# Fitting a helical minibinder to a DUF6457 protein

How can a small protein cover a largely oily surface that also carries charged side chains? Burying nonpolar groups is favorable, but stripping water from a charge is costly, and the shapes must match as well. This is the problem posed by a mostly helical site on a DUF6457 domain-containing protein from Actinomycetes.

Target sequence: MNTLDAWTTHVCHALDLDPGSLDRDLLLDLTKEVAHGVARPAAPLTAFLVGLAAGREGGGAQEVRAACEVVARLALEWSEQGLAR

Starting minibinder, 66 residues with two helices: MSEDDWDNDDELEKLKTAALLGILIGLLYIAAQNTSDGEAKKKIQKIIEKALEIFKKLVREIAEES

The two are predicted to dock like this:
């Protein structure tokens, strides 16, 4: 297990988050959508903002999914307006 | 070997790692704001500082590679 995986698991347990409910596939899909629709470095920065938003809503898996859905729509709109340059 | 991280997907893995780290830092930041126990708050803030340093390096590398 690499250091980051161990860290992530440790933090999830400390925050009473289910590591399995931290949906890595959902986060990876969102990451790809933002990277393609906006810019590659925007993806991790946007994920940080998702964390802030979800944390204010209680920080559960449902809140993370809701924030991801908002961001995915915003990334698509950004791309459709031709602002990804 | 039992390690999955040897392949040539280093760029994708870096992007995934940075994104995962980003969301966790955001969640921790809010958790620290809501923590009234001074010892727990300091521990969380120290974790955030370490994670943020790694996060900044990863984001910088991704931007330079783009």
């Amino acid at each position: 297990m690499n250091t980051l995986d161990a860290w992530t698991t440790h933090v999830c347990h400390a925050l009473d988050l289910d590591p399995g409910s931290l949906d890595r596939d959902l986060l990876l899909d969102l990451t790809k959508e933002v990277a393609h629709g906006v810019a590659r470095p925007a993806a991790p920065l946007t994920a940080f903002l998702v964390g802030l938003a979800a944390g204010r809503e209680g920080g559960g898996a449902q809140e993370v999914r809701a924030a991801c859905e908002v961001v995915a729509r915003l990334a698509l709109e950004w791309s459709e307006q031709g602002l990804a340059r | 070997m039992s390690e999955d991280d040897w392949d040539n997907d280093d760029e994708l893995e870096k992007l995934k790692t940075a994104a995962l780290l980003g969301i966790l830092i955001g969640l921790l930041y809010i958790a620290a704001q809501n923590t009234s126990d001074g010892e727990a708050k300091k521990k969380i803030q120290k974790i955030i500082e370490k994670a943020l340093e790694i996060f900044k390096k990863l984001v910088r590398e991704i931007a330079e590679e783009s």

All structures and binding outcomes here are computed, and none comes from an assay. Each mutant is made from the running best and compared with it. Mutations always refer to the binder.

## p.Ile23Leu

Tighter or looser binding after p.Ile23Leu?

Prediction: Much tighter. On the binder's first helix, Ile23 touches target Leu27, Ala47 and Val50. Leucine lies against target Leu27 and Val50 too, but reaches Leu22 and Val64. The side chains are isomers, so shape probably explains the gain. This mutant becomes the running best.

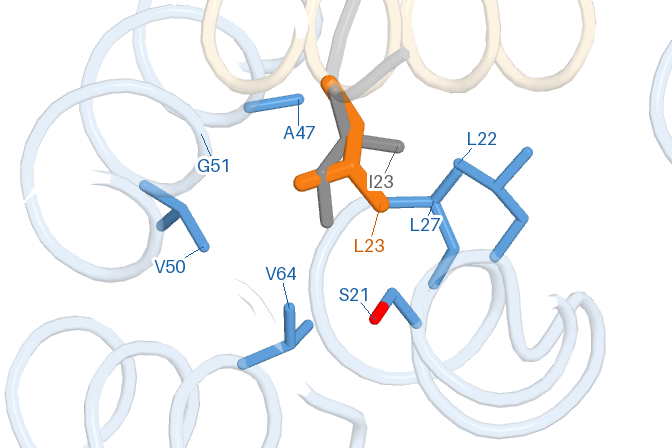
p.Ile23Leu near target Leu22, Val50 and Val64, with the old side chain gray, the new orange and target residues blue. The close-ups each come from a single predicted structure, whose polar contacts are dashed; the text follows the consensus of the predictions, so the two can differ.

## p.Leu15Met, p.Ala31Leu and p.Ile47Arg

Would these mutations leave binding unaffected?

Prediction: No, it would drop sharply. Binder Met15 adds target Thr31, while Leu31 finds no lasting partner. On the second helix, Arg47 keeps target Leu15 but loses Val11. A charge among these nonpolar residues may be costly.

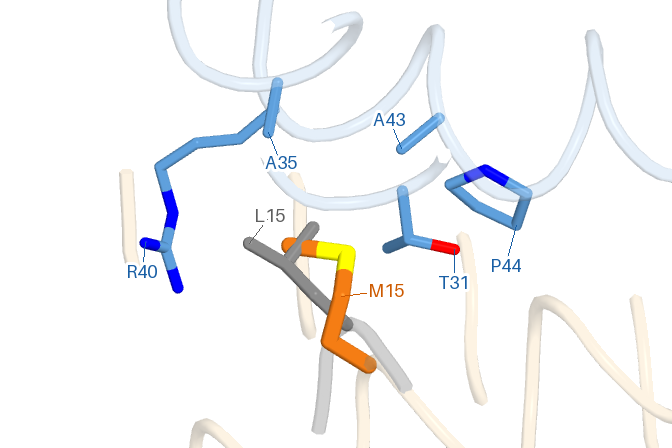
p.Leu15Met near target Thr31 and Arg40.

## p.Ala19Val, p.Ile25Met and p.Leu27Gln

Do these first-helix mutations reduce affinity?

Prediction: Yes, it seems to fall steeply. Binder Val19 trades target Leu27 for Thr31, Ala43, Pro44 and Ala47, and Met25 stays on target Phe48. Polar Gln27 keeps target Gly51 but loses Ala54 and Gly59. Crowding or lost nonpolar contact could be responsible.

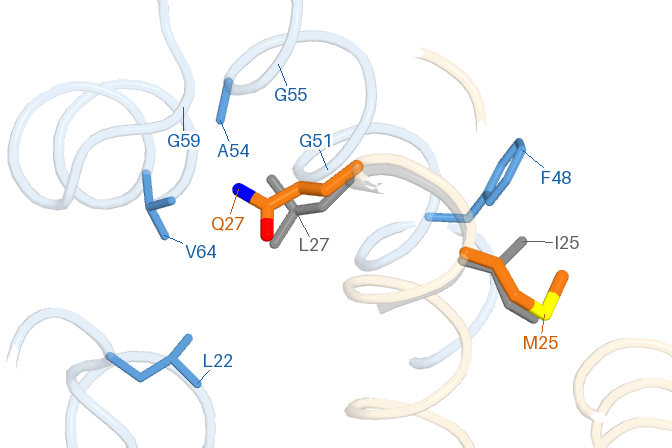
p.Leu27Gln and p.Ile25Met near target Phe48, Gly51 and Ala54.

## p.Leu23Phe, p.Ile47Val and p.Phe55Asp

Tighter or looser binding for this mutant?

Prediction: Much looser. No reliable complex emerges, so new contacts cannot explain the result. Binder Phe55 covers target Pro44 and Leu45 in the running best, a role that charged aspartate probably fills poorly.

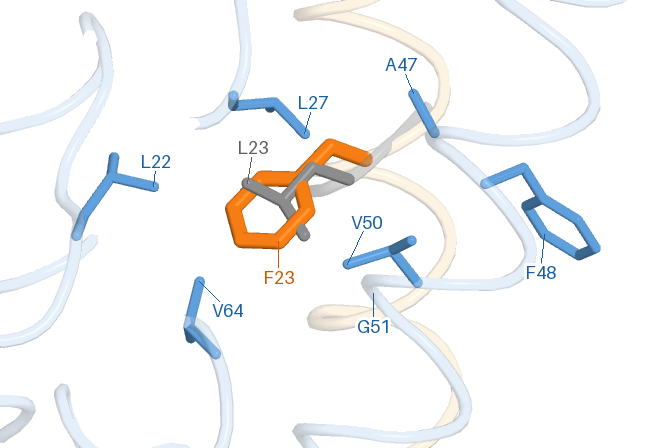
p.Leu23Phe near target Leu22, Val50 and Val64.

## p.Trp6Tyr, p.Lys16Arg and p.Ala31Lys

Is it true that binding would be unaffected here?

Prediction: No, it would rise greatly. Binder Arg16 keeps target Leu28, adds Arg24 and Leu27, and forms a salt bridge with Asp5, although Arg24's positive charge remains close. Where binder Ala31 only grazes target Leu17, Lys31 lies against Leu15 and Leu17 and hydrogen-bonds to the Leu15 backbone. Binder Tyr6 gives up tryptophan's contacts with target Ala35, His36 and Arg40, while binder Glu13 now pairs with target Arg24.

The new polar links plausibly help, but no single mutation can be credited. All three join the running best.

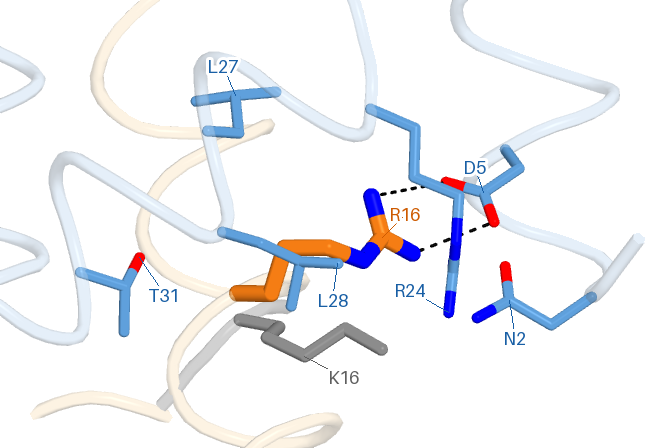
p.Lys16Arg near target Asp5, Arg24 and Leu28.

## p.Arg16Lys, p.Leu20Phe and p.Gln45Glu

Does this combination reduce affinity?

Prediction: Yes, it seems to decrease. Binder Lys16 retains only target Leu28, perhaps being too short to bridge to Asp5. Binder Phe20 loses target Asp5 and Thr8, and position 45 stays out of steady contact.

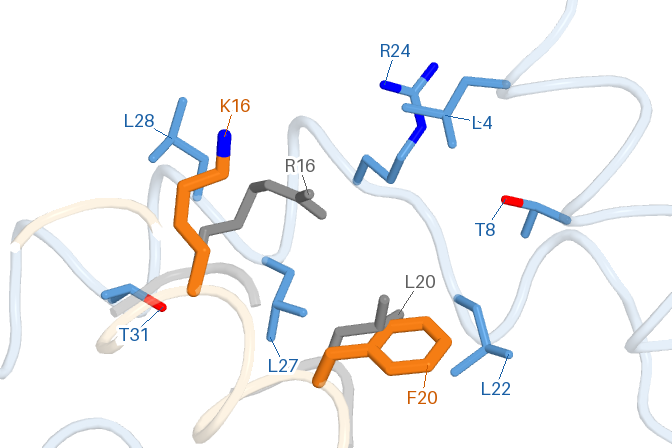
p.Leu20Phe and p.Arg16Lys near target Leu22, Leu27 and Leu28.

## p.Leu24Gly, p.Leu58Val and p.Ala63Thr

Tighter or looser binding after these mutations?

Prediction: Much looser. Binder Gly24 loses target Thr8 and merely brushes Leu22. Binder Val58 remains unengaged, and Thr63 keeps target Pro41. Glycine is a plausible cause, since it removes a side chain and tends to destabilize helices.

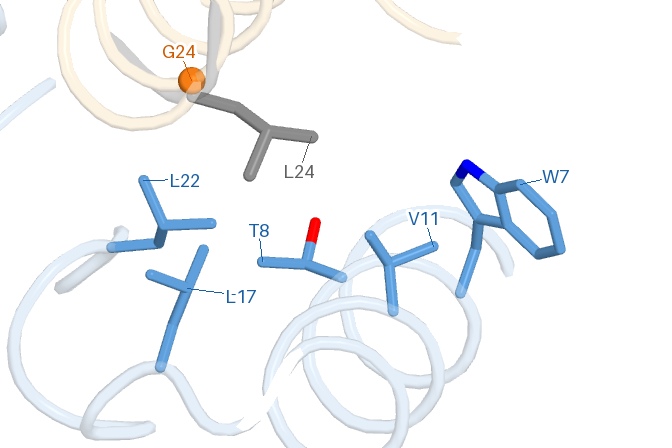
p.Leu24Gly near target Thr8 and Leu22.

## p.Ala19Tyr

Would p.Ala19Tyr leave binding unaffected?

Prediction: No, it would drop sharply. Alanine lightly touches target Leu27, Thr31, Ala43, Pro44 and Ala47. Tyrosine presses against most of these and Leu30, but the binder's salt bridges to target Arg24 and Arg40 disappear. The ring may wedge the proteins apart.

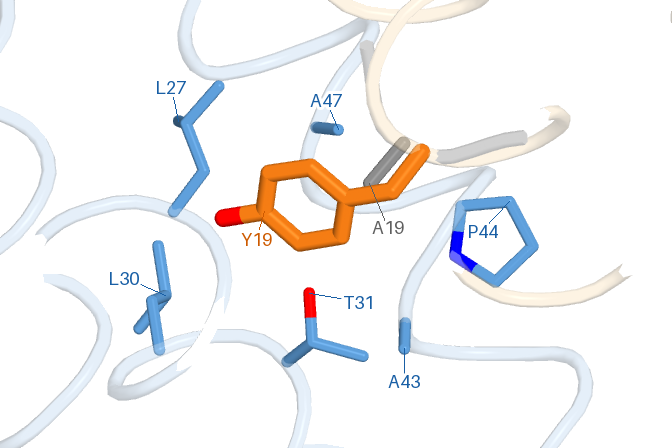
p.Ala19Tyr near target Leu27, Leu30 and Thr31.

## p.Ile47Arg

Does p.Ile47Arg alone reduce affinity?

Prediction: Yes, it seems to fall greatly. Isoleucine nestles against target Trp7, Val11 and Leu15, whereas arginine only grazes His10. This patch apparently needs a nonpolar partner.

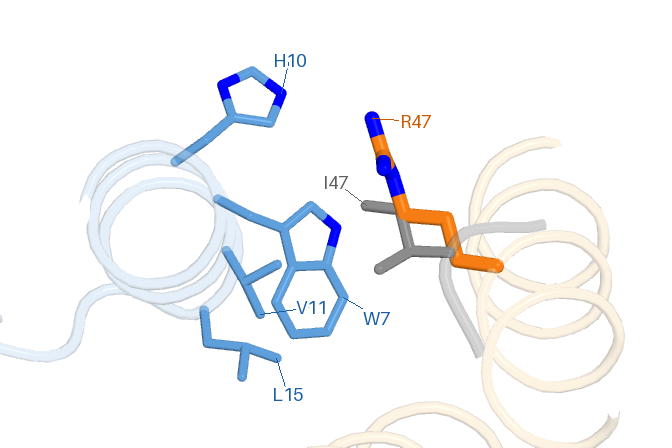
p.Ile47Arg near target Trp7, His10, Val11 and Leu15.

## p.Leu23Val, p.Tyr29Ile and p.Ile47Leu

Tighter or looser binding with this trio?

Prediction: Neither, really. Binder Val23 loses target Leu27 and Val50 but holds Leu22, Ala47 and Val64. Binder Ile29 touches target Phe48 as well as Leu52, and Leu47 keeps only target Val11. These nonpolar replacements seem tolerable together but are not carried forward.

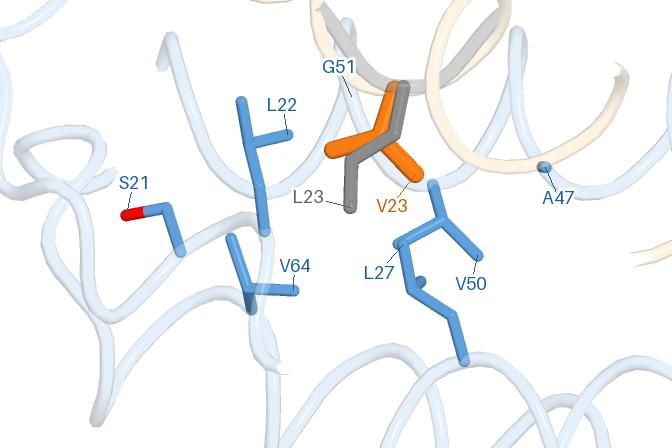
p.Leu23Val near target Leu22, Ala47 and Val64.

## p.Arg16Lys, p.Ala19Ser and p.Leu23Gln

Is it true that these mutations would leave binding unchanged?

Prediction: No, it would drop steeply. Binder Ser19 gains a hydrogen bond to target Thr31, but Lys16 loses the bridge to target Asp5, and Gln23 keeps only target Ala47. An amide probably suits leucine's oily pocket poorly.

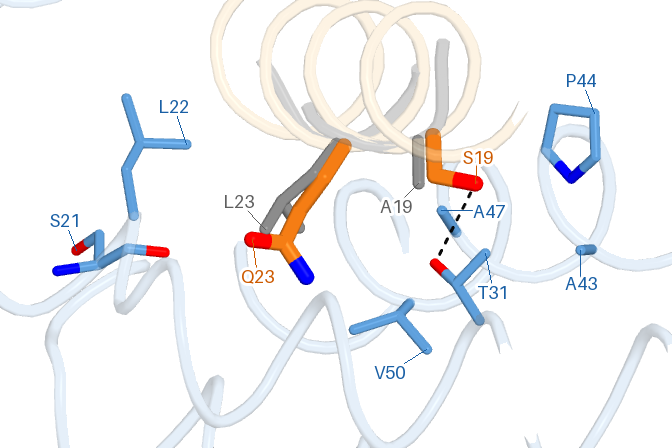
p.Leu23Gln and p.Ala19Ser near target Thr31, Ala47 and Val50.

## p.Leu15Ile, p.Ala19Ser and p.Leu20Phe

Does this set reduce affinity?

Prediction: Yes, apparently by a lot. Binder Ile15 loses target Thr31, Ser19 settles against target Leu27, and Phe20 again loses target Asp5 and Thr8. Salt bridges to target Asp5 and Arg24 also vanish, suggesting that the first helix sits differently.

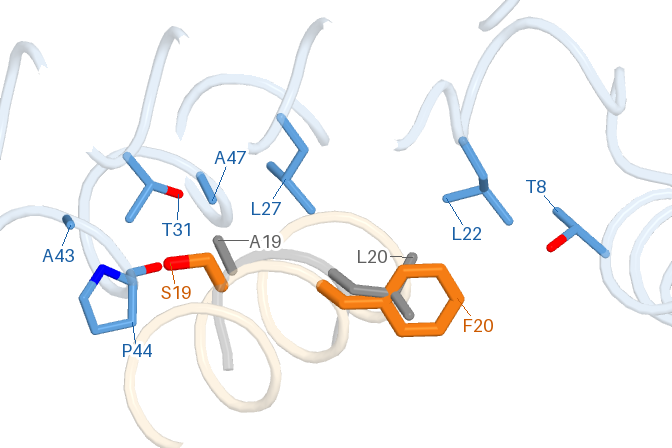
p.Leu20Phe and p.Ala19Ser near target Thr8, Leu22 and Leu27.

## p.Ala19Gly, p.Leu20Ala and p.Ile30Pro

Tighter or looser binding for this combination?

Prediction: About the same. Binder Gly19 remains in light contact, Ala20 only brushes target Asp5, Leu22 and Leu27, and Pro30 keeps target Leu52, Gly55 and Arg56. Glycine and proline usually weaken helices, but new contacts with target Trp7, Phe48 and Gly51 may compensate. The running best stays.

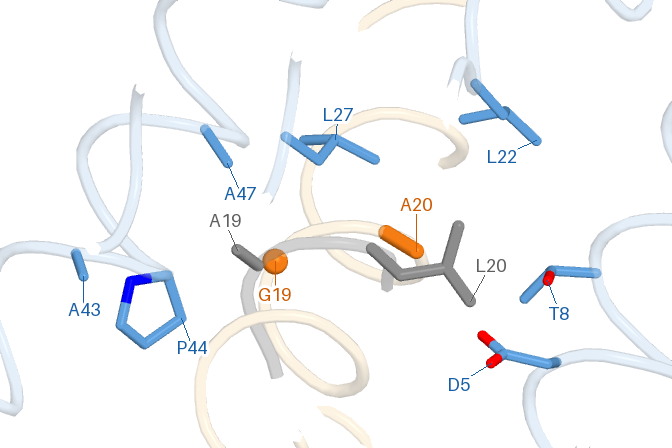
p.Leu20Ala and p.Ala19Gly near target Asp5, Leu22 and Leu27.

## p.Glu13Asp, p.Leu23Ile and p.Ile62Tyr

Would binding be unaffected by these mutations?

Prediction: No, it would fall sharply. The binder's shorter Asp13 loses the bridge to target Arg24, Ile23 loses target Leu22 and Val64, and Tyr62 leaves target Arg40 and Pro41. Undoing the earlier gain at position 23 probably contributes.

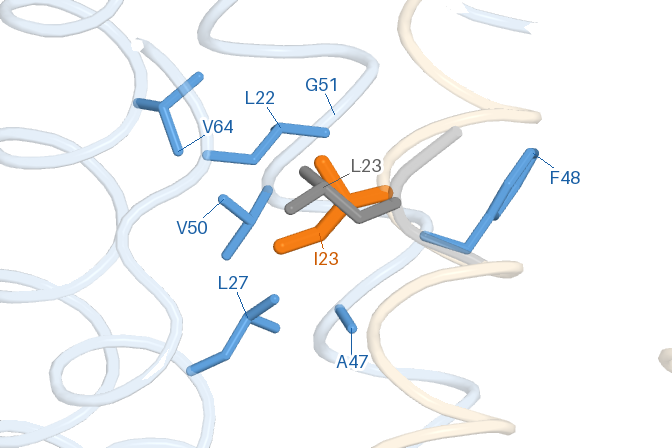
p.Leu23Ile near target Leu22, Leu27 and Val64.

## p.Ala19Arg

Does p.Ala19Arg reduce affinity?

Prediction: Yes, it seems to plunge. Arginine replaces alanine's light touch with packing against target Leu28, Thr31, Ala43 and Pro44, plus a hydrogen bond to Thr31. Yet binder Leu12 loses target Leu28 and Lys32, and binder Glu13 loses its salt bridge. As with tyrosine, bulk here appears to disrupt neighboring contacts.

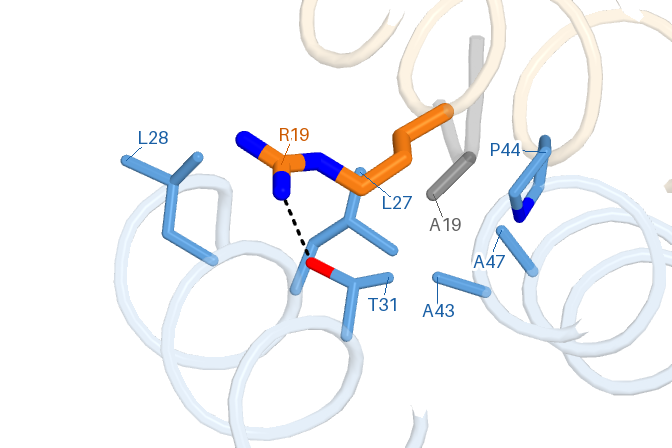
p.Ala19Arg near target Leu28, Thr31 and Pro44.

## p.Leu24Phe

Tighter or looser binding after p.Leu24Phe?

Prediction: Neither, really. The ring keeps target Thr8 and adds Trp7, Val11 and Cys12. Losses elsewhere, including binder Ile47's contact with target Leu15, may cancel the benefit. The mutation is not kept.

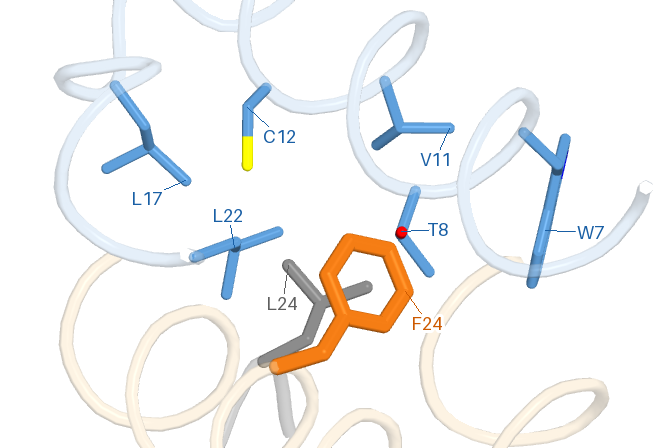
p.Leu24Phe near target Trp7, Thr8, Val11 and Cys12.

## p.Ile62Glu

Is it true that p.Ile62Glu would leave binding unaffected?

Prediction: No, it would drop. Near the end of the second helix, glutamate forms a salt bridge with target Arg40 but gives up isoleucine's packing against Arg40 and Pro41. Binder Ala63 also loses target Pro41. The charge pair seems not to repay the lost packing.

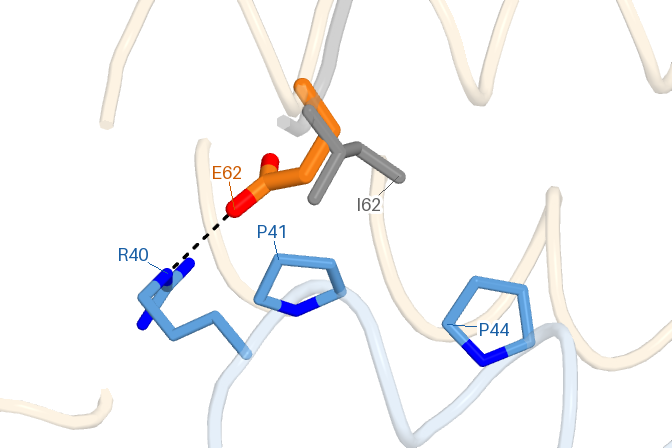
p.Ile62Glu near target Arg40 and Pro41.

## p.Val59Ala

Does p.Val59Ala reduce affinity?

Prediction: No, it seems steady. Alanine loses valine's contact with target Pro44, which appears dispensable, perhaps because binder Ala18 and Phe55 also cover that proline. The running best is unchanged.

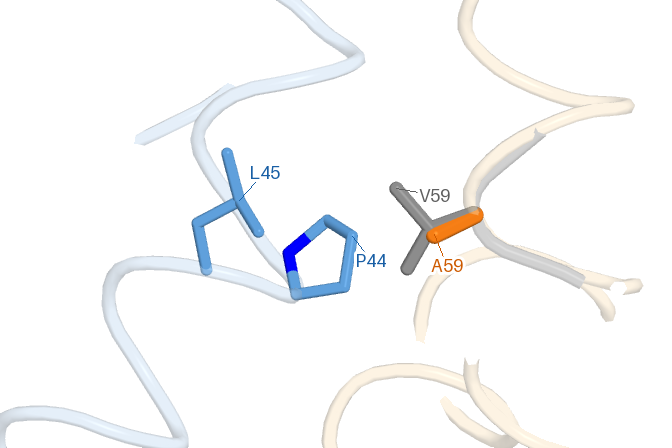
p.Val59Ala near target Pro44 and Leu45.

## p.Leu20Lys, p.Leu24Gly and p.Ala51Glu

Tighter or looser binding with these mutations?

Prediction: Much looser. Binder Lys20 gains a salt bridge to target Asp5, and Glu51 a hydrogen bond to target Trp7. However, binder Gly24 loses target Thr8, and Ile47 loses target Trp7. The polar links may not offset lost packing and partly buried charges.

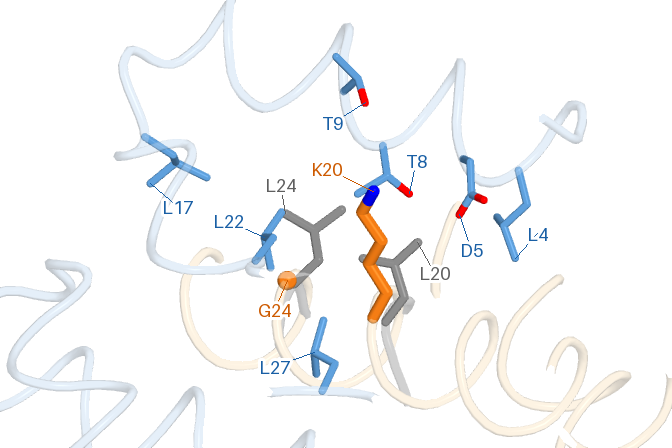
p.Leu20Lys and p.Leu24Gly near target Asp5, Thr8 and Leu22.

## What this target wants

The best design overall carries p.Trp6Tyr, p.Lys16Arg, p.Ile23Leu and p.Ala31Lys, and is predicted to bind far better than the start.

Final sequence: MSEDDYDNDDELEKLRTAALLGLLIGLLYIKAQNTSDGEAKKKIQKIIEKALEIFKKLVREIAEES

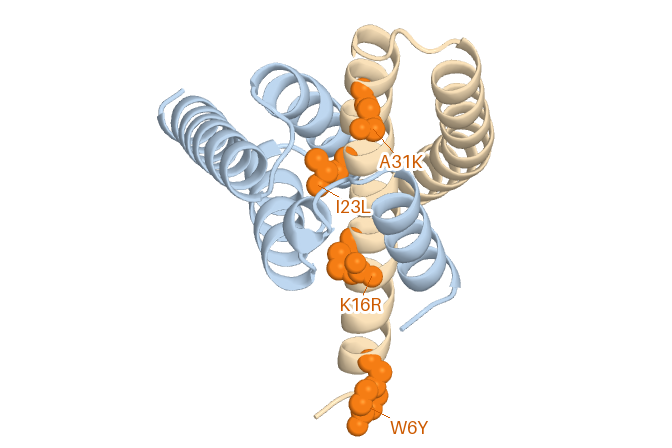
The final complex, with the target pale blue, the binder pale orange and side chains that differ from the start as orange spheres.

The predictions favor a closely fitted nonpolar core. Binder position 23 does well with leucine reaching target Leu22 and Val64, though valine is tolerated in one combination. Position 47 favors an aliphatic side chain by target Trp7, Val11 and Leu15, and position 62 favors isoleucine over glutamate against target Arg40 and Pro41. Position 19 is best kept tiny, while 24 accepts leucine or phenylalanine and 59 can shrink to alanine.

Around this core, the favored design pairs binder Glu11, Glu13 and Arg16 with target Arg40, Arg24 and Asp5, respectively, and binder Lys31 with the target Leu15 backbone, although their separate contributions are unresolved.

The predictions argue against bulk at binder position 19, isoleucine at 23 and arginine at 47. Less certainly, because the evidence comes from combined mutations, they disfavor phenylalanine at 20, glutamine at 23 and glycine at 24. A new polar bond is not expected to help here if it costs the surrounding packing.